Side-chain changes in a minibinder against a colicin-like immunity protein

The target is the self-protective colicin-like immunity protein from Actinomycetes: MTTHGEHRIRTWRRPSEVTPGSAVARQLDLMRRLVDGHLTGPDFARAWLAARRDLLHGGERVREPFERALSEVFYLLDDYPIDPALRSPGDTTDEQLHQGVRDALAKLADLER

The starting design is an 83-residue minibinder: SRLIRRIKKLMKDFEEFRKSAKDPKIIEAIDKSLKALDELLKEVKRAEEEAGDEFEGSDESQILRLELIFLRLEYEDLVKANQ

Here is the predicted structure of the unmutated complex.
């Protein structure tokens, strides 16, 4: 069914509801590519955060706990220096980023059940 | 607040970096970033004052944190370019 405009605000509860081509869809795709080893941590960080910015400025909405899973990845990246030479103790490491994204994807998979 | 402390920390980092930077284009980028950080600091102070306890976790707080992250990425890029 088509309502007023195809780009009206949508609120999604689980990944399977997400419209292809949306900012959330891009975030999910990037997370899968990182976990699959097809994307480096730094490349993931730049692209995922750009998609996060689009989500927060746009008309897309996700419900808890979907939103919490995405926010957890955001806060990992908040402490993740892209240049390894600038990393300090206590910053997010590549290993912690990979594990945190894997954990987020697992939580998102649980939402499908 | 922690966000304000992080903004001020990055301002200090840019200021220290500026002391050793010699390329005029890098110095110009540092100055633009310092101006953006000053504007961000003012915006965060206003937003925290207006929202109070509701600021943490809000969409606005994440938008402001994202602005800071992209300025931190600029710092990292400029440091690398100066090497």
């Amino acid at each position: 069914m088509t309502t007023h405009g195809e780009h009206r605000i949508r609120t999604w509860r689980r990944p399977s509801e997400v419209t292809p081509g949306s900012a959330v869809a891009r975030q999910l795709d990037l997370m899968r590519r990182l976990v699959d080893g097809h994307l480096t941590g730094p490349d993931f960080a730049r692209a995922w955060l750009a998609a996060r910015r689009d989500l927060l400025h746009g008309g897309e909405r996700v419900r808890e706990p979907f939103e919490r899973a995405l926010s957890e990845v955001f806060y990992l990246l908040d402490d993740y220096p892209i240049d390894p030479a600038l990393r300090s103790p206590g910053d997010t490491t590549d290993e912690q980023l990979h594990q945190g994204v894997r954990d987020a994807l697992a939580k998102l998979a649980d939402l499908e059940r | 607040s922690r966000l304000i402390r992080r903004i001020k920390k990055l301002m200090k980092d840019f200021e220290e970096f500026r002391k050793s930077a010699k390329d005029p284009k890098i110095i110009e980028a540092i100055d633009k970033s310092l101006k953006a950080l000053d504007e961000l600091l003012k915006e965060v102070k206003r937003a925290e004052e207006e929202a109070g306890d509701e600021f943490e976790g809000s969409d606005e707080s994440q938008i402001l944190r994202l602005e800071l992250i992209f300025l931190r990425l600029e710092y990292e890029d400029l440091v690398k370019a100066n090497q």

The site on the target is mostly helical. One stretch mixes nonpolar L49, A50 and L56 with positive R46, R52 and R53, then leads through H57 to R61. Another presents F74, Y75 and the acidic pair D78 and D79, followed by a loop from Y80 to D83. The binder meets this surface with helix 3, home to every position mutated below except position 6.

All structures and binding outcomes here are computed predictions, not measurements. Each trial alters the template, meaning the best design so far, and is compared with it. Mutations always refer to the binder and carry forward only where stated.

Trial 1. The binder's L66 nestles among target residues L49, R52, R53 and F74. What does L66Y do?

Result: Predicted binding is greatly reduced. The variant cannot be placed reliably on the target, so its contacts are unknown. Tyrosine is probably too bulky or too polar for the space leucine fills.

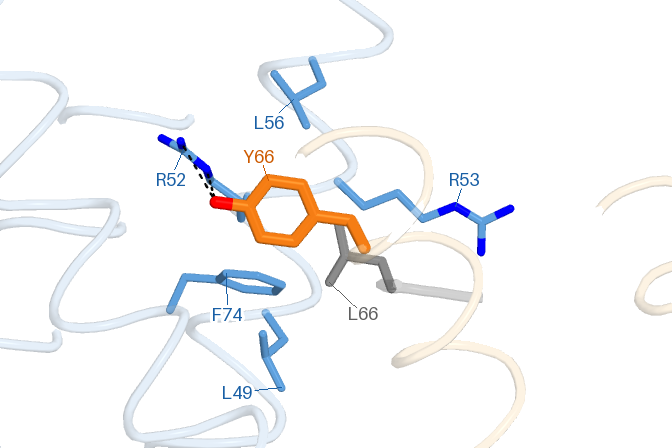
L66Y is shown with the old side chain in gray, the new one in orange, and target L49, R52, R53 and F74 in blue. The close-ups each come from a single predicted structure, whose polar contacts are dashed; the text goes by what most predictions agree on, which may be fewer bonds.

Trial 2. L66 fills that same space, while the binder's E76 touches target P81 and L86 and hydrogen-bonds to the backbone of I82 and D83. How do L66I and E76P fare together?

Result: Predicted binding is essentially unchanged. Isoleucine keeps all of leucine's partners except target L49, and proline touches only target D83. Binder I69 and R72 lose contacts around target D78, but new salt bridges, from binder R2 to target D79 and binder E67 to target R53, may compensate.

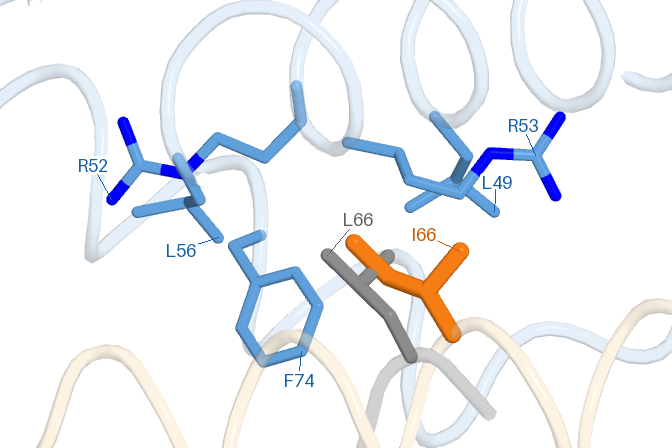
L66I is shown among target L49, R52, R53 and F74.

Trial 3. What follows from E76Q alone, where glutamate bonds to the backbone of target I82 and D83?

Result: The mutation leaves predicted binding about the same. Glutamine touches only target L86, and binder R72 loses its bond to target D78. Meanwhile binder R2 and Q62 gain contacts with target D79 and Y75, respectively. The loop hydrogen bonds appear replaceable in this template.

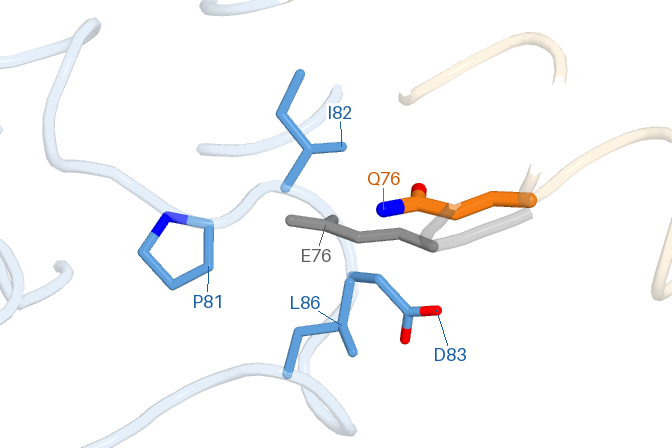
E76Q is shown beside target P81, I82, D83 and L86.

Trial 4. The binder's I63 rests against target L56 and H57. What is the effect of I63W?

Result: Predicted binding is reduced. Tryptophan keeps both neighbors and adds target R53, so lost contacts are not the explanation. Its large ring may be awkward to accommodate.

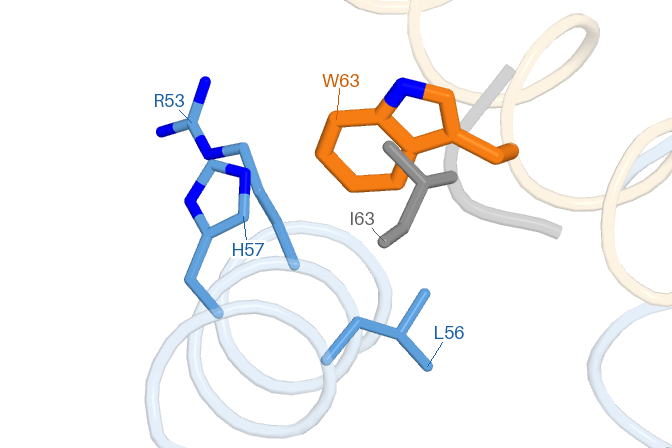
I63W is shown with target R53, L56 and H57.

Trial 5. Binder F70 lies against target L49, A50 and R53, and binder R72 hydrogen-bonds to the backbone of target D78. What happens with F70V and R72F?

Result: The pair reduces predicted binding. Valine only grazes target R53, and phenylalanine, whose side chain cannot donate a hydrogen bond, finds no lasting partner. Binder R6, I69 and E76 also lose contacts. Either mutation, or both, could be responsible.

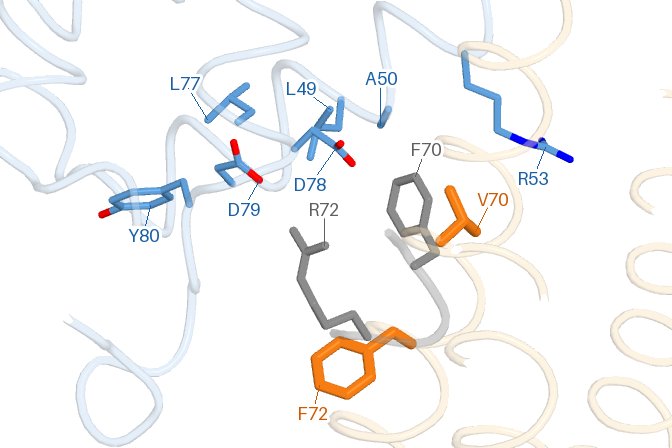
F70V and R72F are shown with target L49, A50, R53 and L77 through Y80.

Trial 6. How does I63A, at the isoleucine touching target L56 and H57, affect the design?

Result: There is little change in predicted binding. Alanine just brushes target L56, and binder E76 loses part of its hold on the loop, while binder R2 and Q62 pick up target D79 and Y75. Isoleucine's packing seems dispensable, though those gains may mask a cost.

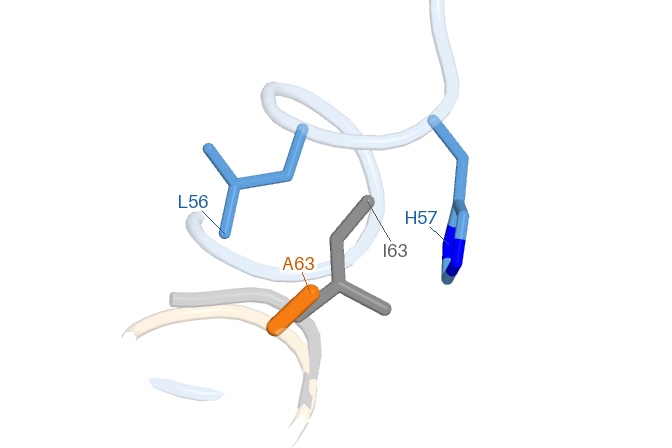
I63A is shown beside target L56 and H57.

Trial 7. What about I63V, again replacing the isoleucine next to target L56 and H57?

Result: Predicted binding stays about level. Valine, one carbon smaller, retains target L56 and lets go of H57, suggesting that the histidine contact contributes little.

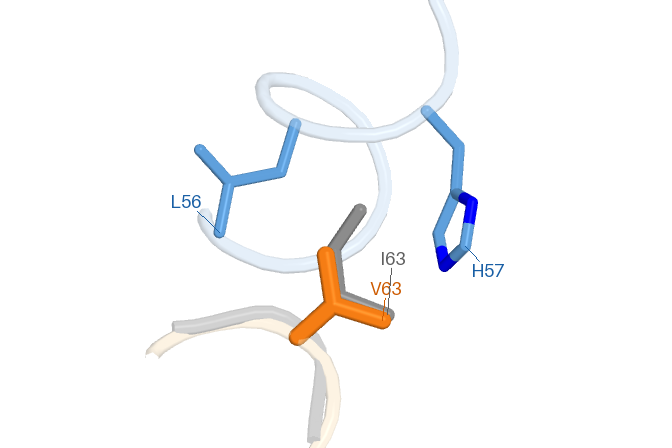
I63V is shown beside target L56 and H57.

Trial 8. What does L66K do to the site where leucine meets target L49, R52, R53 and F74?

Result: Predicted binding is sharply reduced, and no dependable bound arrangement emerges. A likely cause is the cost of burying a positive charge among nonpolar groups and beside two target arginines.

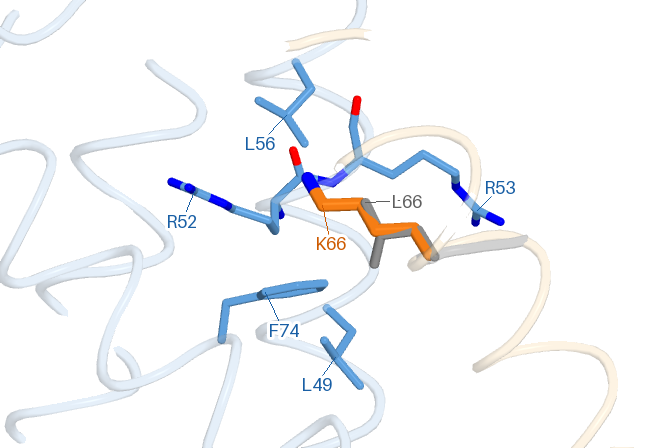
The L66K variant is laid onto the template's pose, with target L49, R52, R53 and F74.

Trial 9. The binder's D59 makes only glancing contact with target L56 and R61. How does D59R fare?

Result: Predicted binding is improved, and D59R joins the template. Arginine lies against target L56 and R61 and hydrogen-bonds to the backbone of L55, L56 and G58. Its length and ability to donate to backbone carbonyls apparently outweigh the nearby positive charge of target R61.

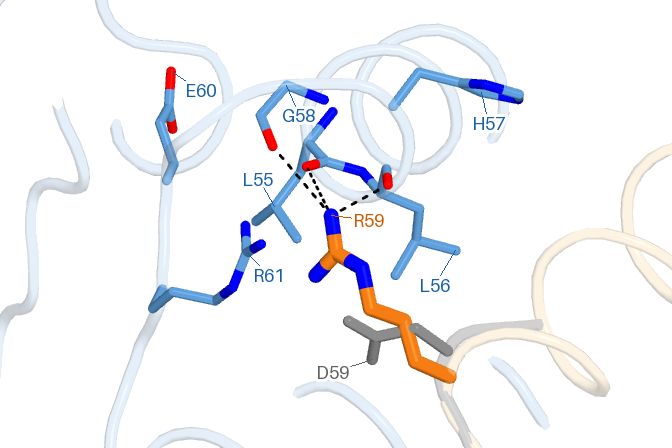
D59R is shown with target L55, L56, G58 and R61.

Trial 10. In this template, I63 touches only target L56. What comes of I63Y?

Result: The mutation reduces predicted binding, although tyrosine reaches target H57 as well as L56. As with tryptophan, an aromatic ring seems to suit this spot less well than a small aliphatic group.

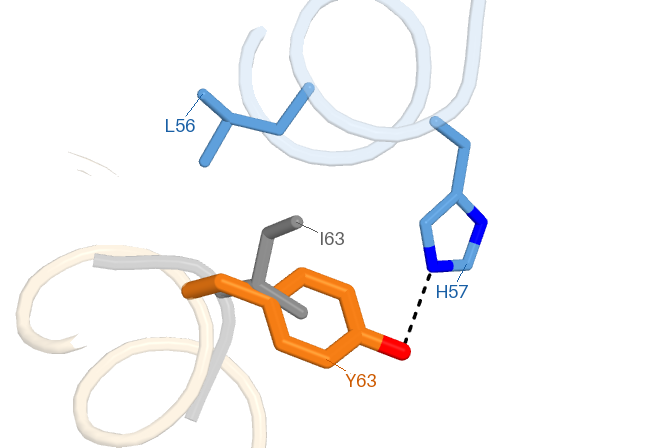
I63Y is shown beside target L56 and H57.

Trial 11. Binder I63 contacts target L56, and binder D77 forms a salt bridge with target R46. What do I63F and D77E do together?

Result: Predicted binding is greatly reduced. Phenylalanine trades target L56 for H57, glutamate keeps the salt bridge and leans on target R46, and binder Q62 loses a hydrogen bond to target Y75. The other aromatics at 63 cast suspicion on I63F, but D77E may share the blame.

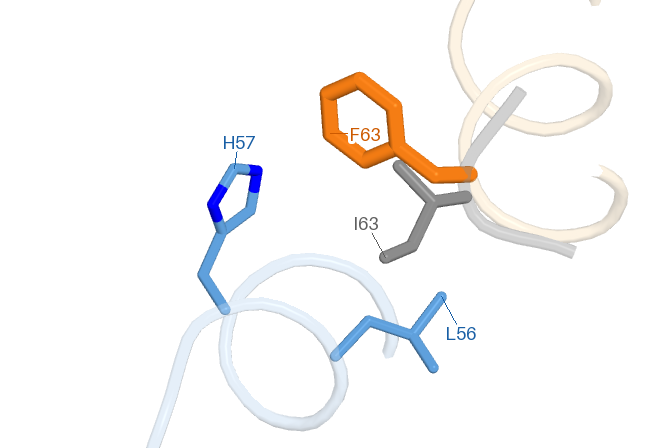
I63F is shown beside target L56 and H57.

Trial 12. The binder's R59 bonds to the backbone of target L55, L56 and G58. What is the effect of R59Y?

Result: With tyrosine, predicted binding is reduced. It still lies against target L56 and R61 and hydrogen-bonds to R61, but the backbone bonds disappear, as does the bond from binder Q62 to target Y75. Removing the charge repulsion apparently does not repay those losses.

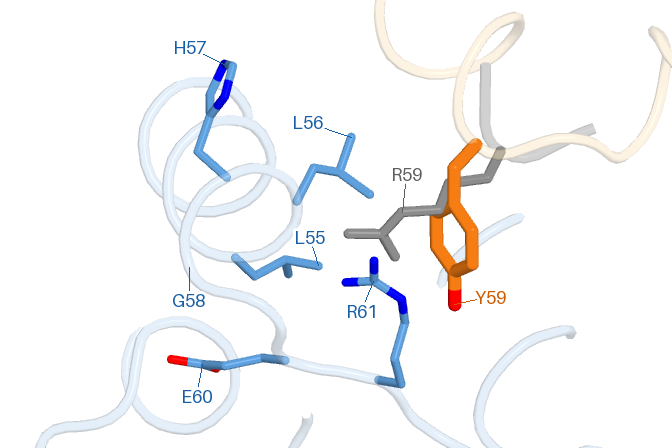
R59Y is shown with target L55, L56, G58 and R61.

Trial 13. Binder L66 and F70 share target L49 and R53, with the leucine also touching R52 and F74 and the phenylalanine A50. How do L66Y and F70Y fare as a pair?

Result: A large reduction in predicted binding follows. Binder Y66 misses target R52, and Y70 scarcely reaches target R53. Binder Q62 and R72 lose hydrogen bonds, though R6 gains one. L66Y was very costly alone and could account for much of this.

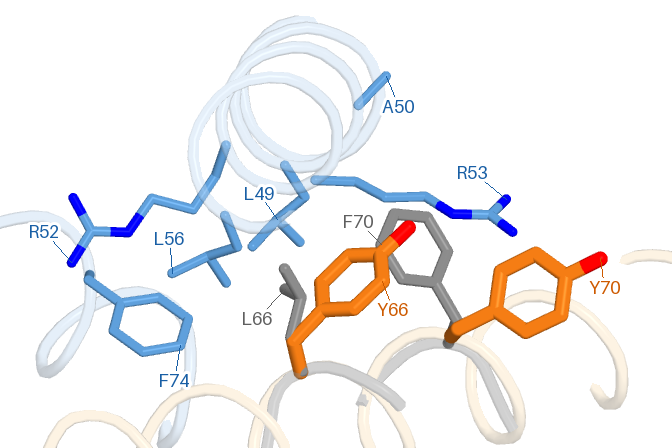
L66Y and F70Y are shown among target L49, A50, R52, R53 and F74.

Trial 14. What happens when F70D replaces the ring lying against target L49, A50 and R53?

Result: Predicted binding is roughly unchanged. Aspartate gives up the nonpolar packing and forms a salt bridge with target R53. At this border between nonpolar and charged surface, one interaction can plausibly stand in for the other.

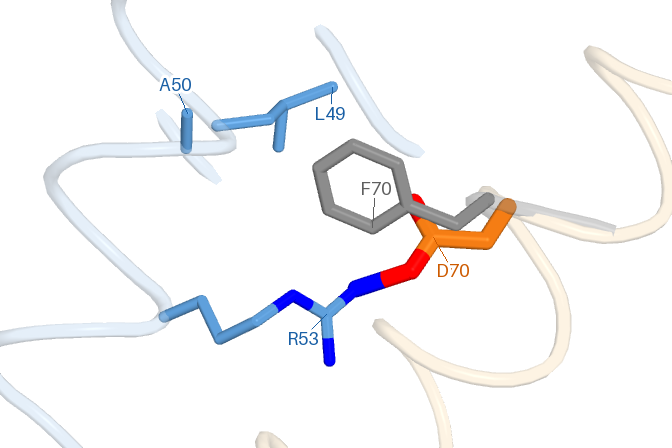
F70D is shown with target L49, A50 and R53.

Trial 15. How does R59F affect the design, given arginine's bonds to the target backbone and its contacts with target L56 and R61?

Result: Predicted binding is strongly reduced. Phenylalanine touches only target L56, while binder I63 loses that residue and binder Q62 loses its bond to target Y75. Unlike arginine or tyrosine, this side chain offers no hydrogen bond, which may explain the larger drop.

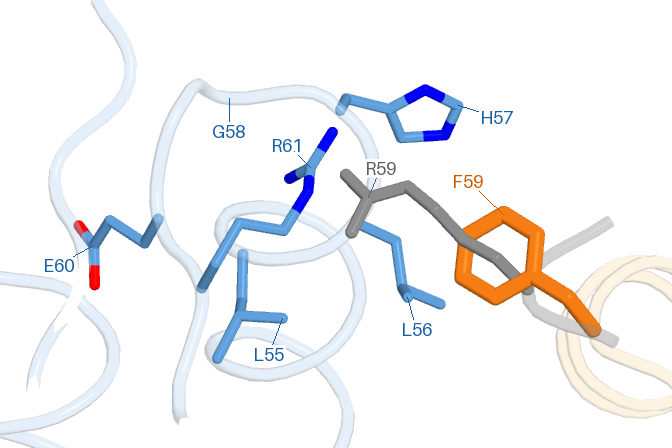
R59F is shown with target L55, L56, G58 and R61.

Trial 16. The binder's L73 sits against target I82. What does L73V do?

Result: Valine improves predicted binding and is carried into the template. Its partner is still target I82, so the contacts do not explain the gain. A compact, beta-branched side chain may let the helix settle more comfortably.

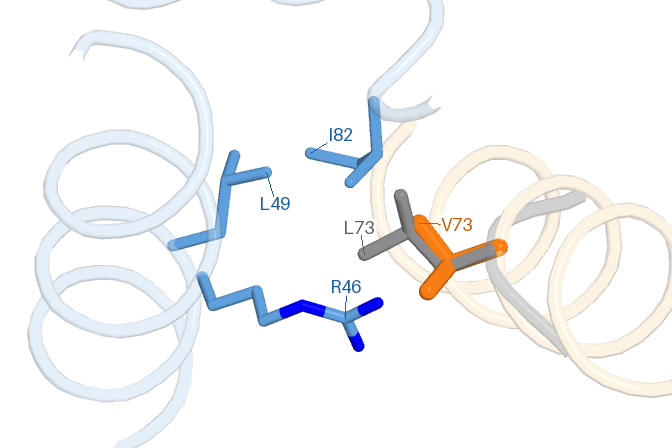
L73V is shown with target R46, L49 and I82.

Trial 17. Binder F70 now rests on target L49 and R53. What follows from F70Y alone?

Result: Predicted binding is reduced. Tyrosine keeps target R53 and hydrogen-bonds to the backbone of A50, but leaves L49, and binder L66 loses target R52. The new bond seems a poorer substitute for packing than aspartate's salt bridge.

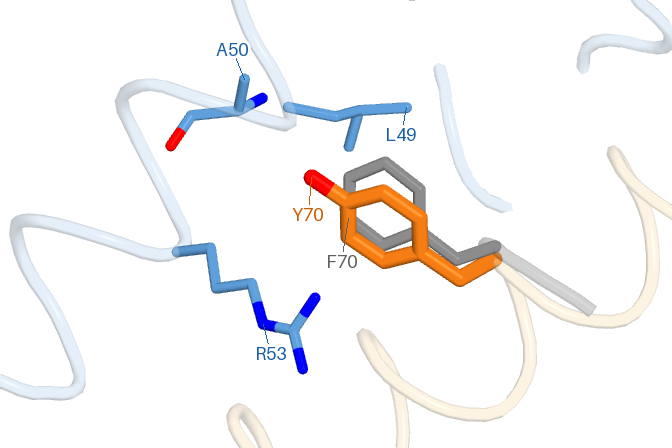
F70Y is shown with target L49, A50 and R53.

Trial 18. Binder R59 bonds to the backbone of target L55 and L56, while binder E76 bonds to that of target I82 and D83 and touches P81 and L86. What comes of R59V with E76W?

Result: Together they greatly reduce predicted binding. Valine only skims target L56, and tryptophan hardly meets target D83 and L86. Binder I69 loses target F74, and binder R72 loses backbone bonds to target L77 and Y80. Loosening both ends of the interface probably matters, though the two effects cannot be separated.

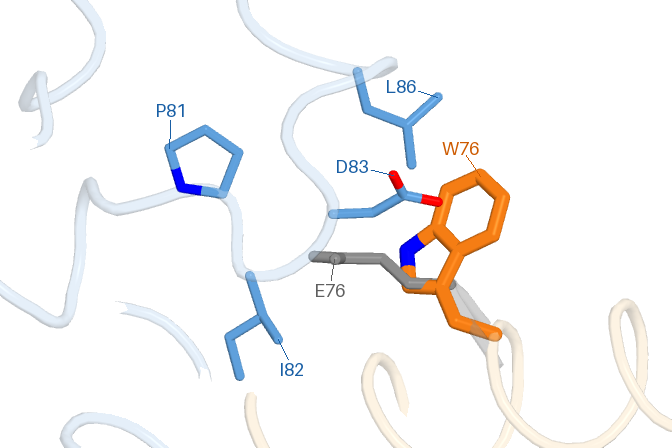
E76W is shown beside target P81, I82, D83 and L86.

Trial 19. On binder helix 1, R6 forms salt bridges with target D78 and D79, while on helix 3, V73 touches target I82. How do R6K and V73I fare?

Result: Predicted binding is improved, and both mutations enter the template. Lysine keeps both salt bridges and isoleucine keeps target I82. The unchanged partners offer no clear explanation, and neither mutation can be credited alone.

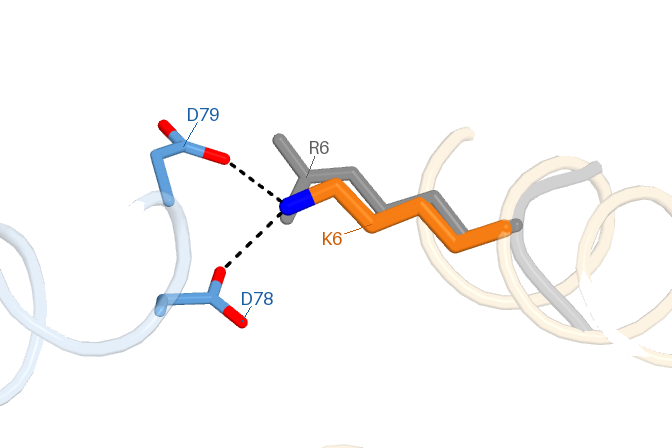
R6K is shown with target D78 and D79.

The best design overall carries R6K, D59R and L73I relative to the start. Its predicted binding is greatly improved over the starting design's, and its interface is modelled with confidence.

Its sequence is: SRLIRKIKKLMKDFEEFRKSAKDPKIIEAIDKSLKALDELLKEVKRAEEEAGDEFEGSRESQILRLELIFLRIEYEDLVKANQ

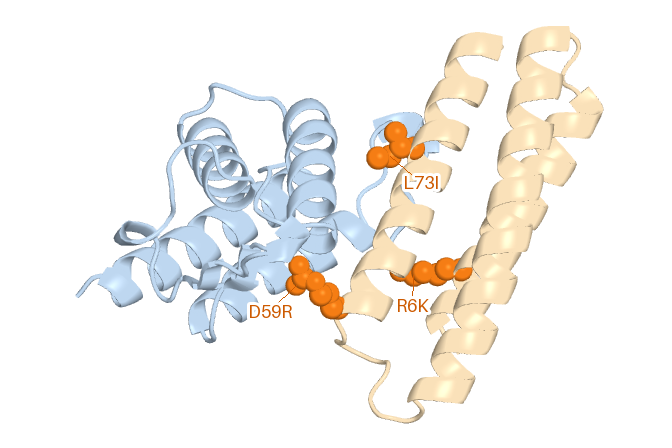
The whole final complex is shown with the target in pale blue, the binder in pale orange, and side chains that differ from the start as orange spheres.

Against this target, the predictions favor a helix with a snug aliphatic center and polar contacts at both ends. Binder position 66 suits leucine against target L49, R52, R53 and F74, with isoleucine tolerated in one paired change. At 73, facing target I82, valine is preferred to leucine, and isoleucine does well alongside K6. At 59, arginine is the best residue tried, probably because it reaches the backbone of target L55 and L56.

The best model also pairs binder K6 and R65 with the target's acidic patch and binder D77 with target R46. Binder Q62 and I69 lie against target F74, and binder R72 and E76 bond to the backbone in and near the target's loop. Most of these are not tested singly, and glutamine is tolerated at 76 in the starting design. Binder position 63 accepts alanine, valine or isoleucine, while 70 accepts phenylalanine for packing or aspartate for a salt bridge. The predictions disfavor tyrosine or lysine at 66, aromatic rings at 59 and 63, and tyrosine at 70.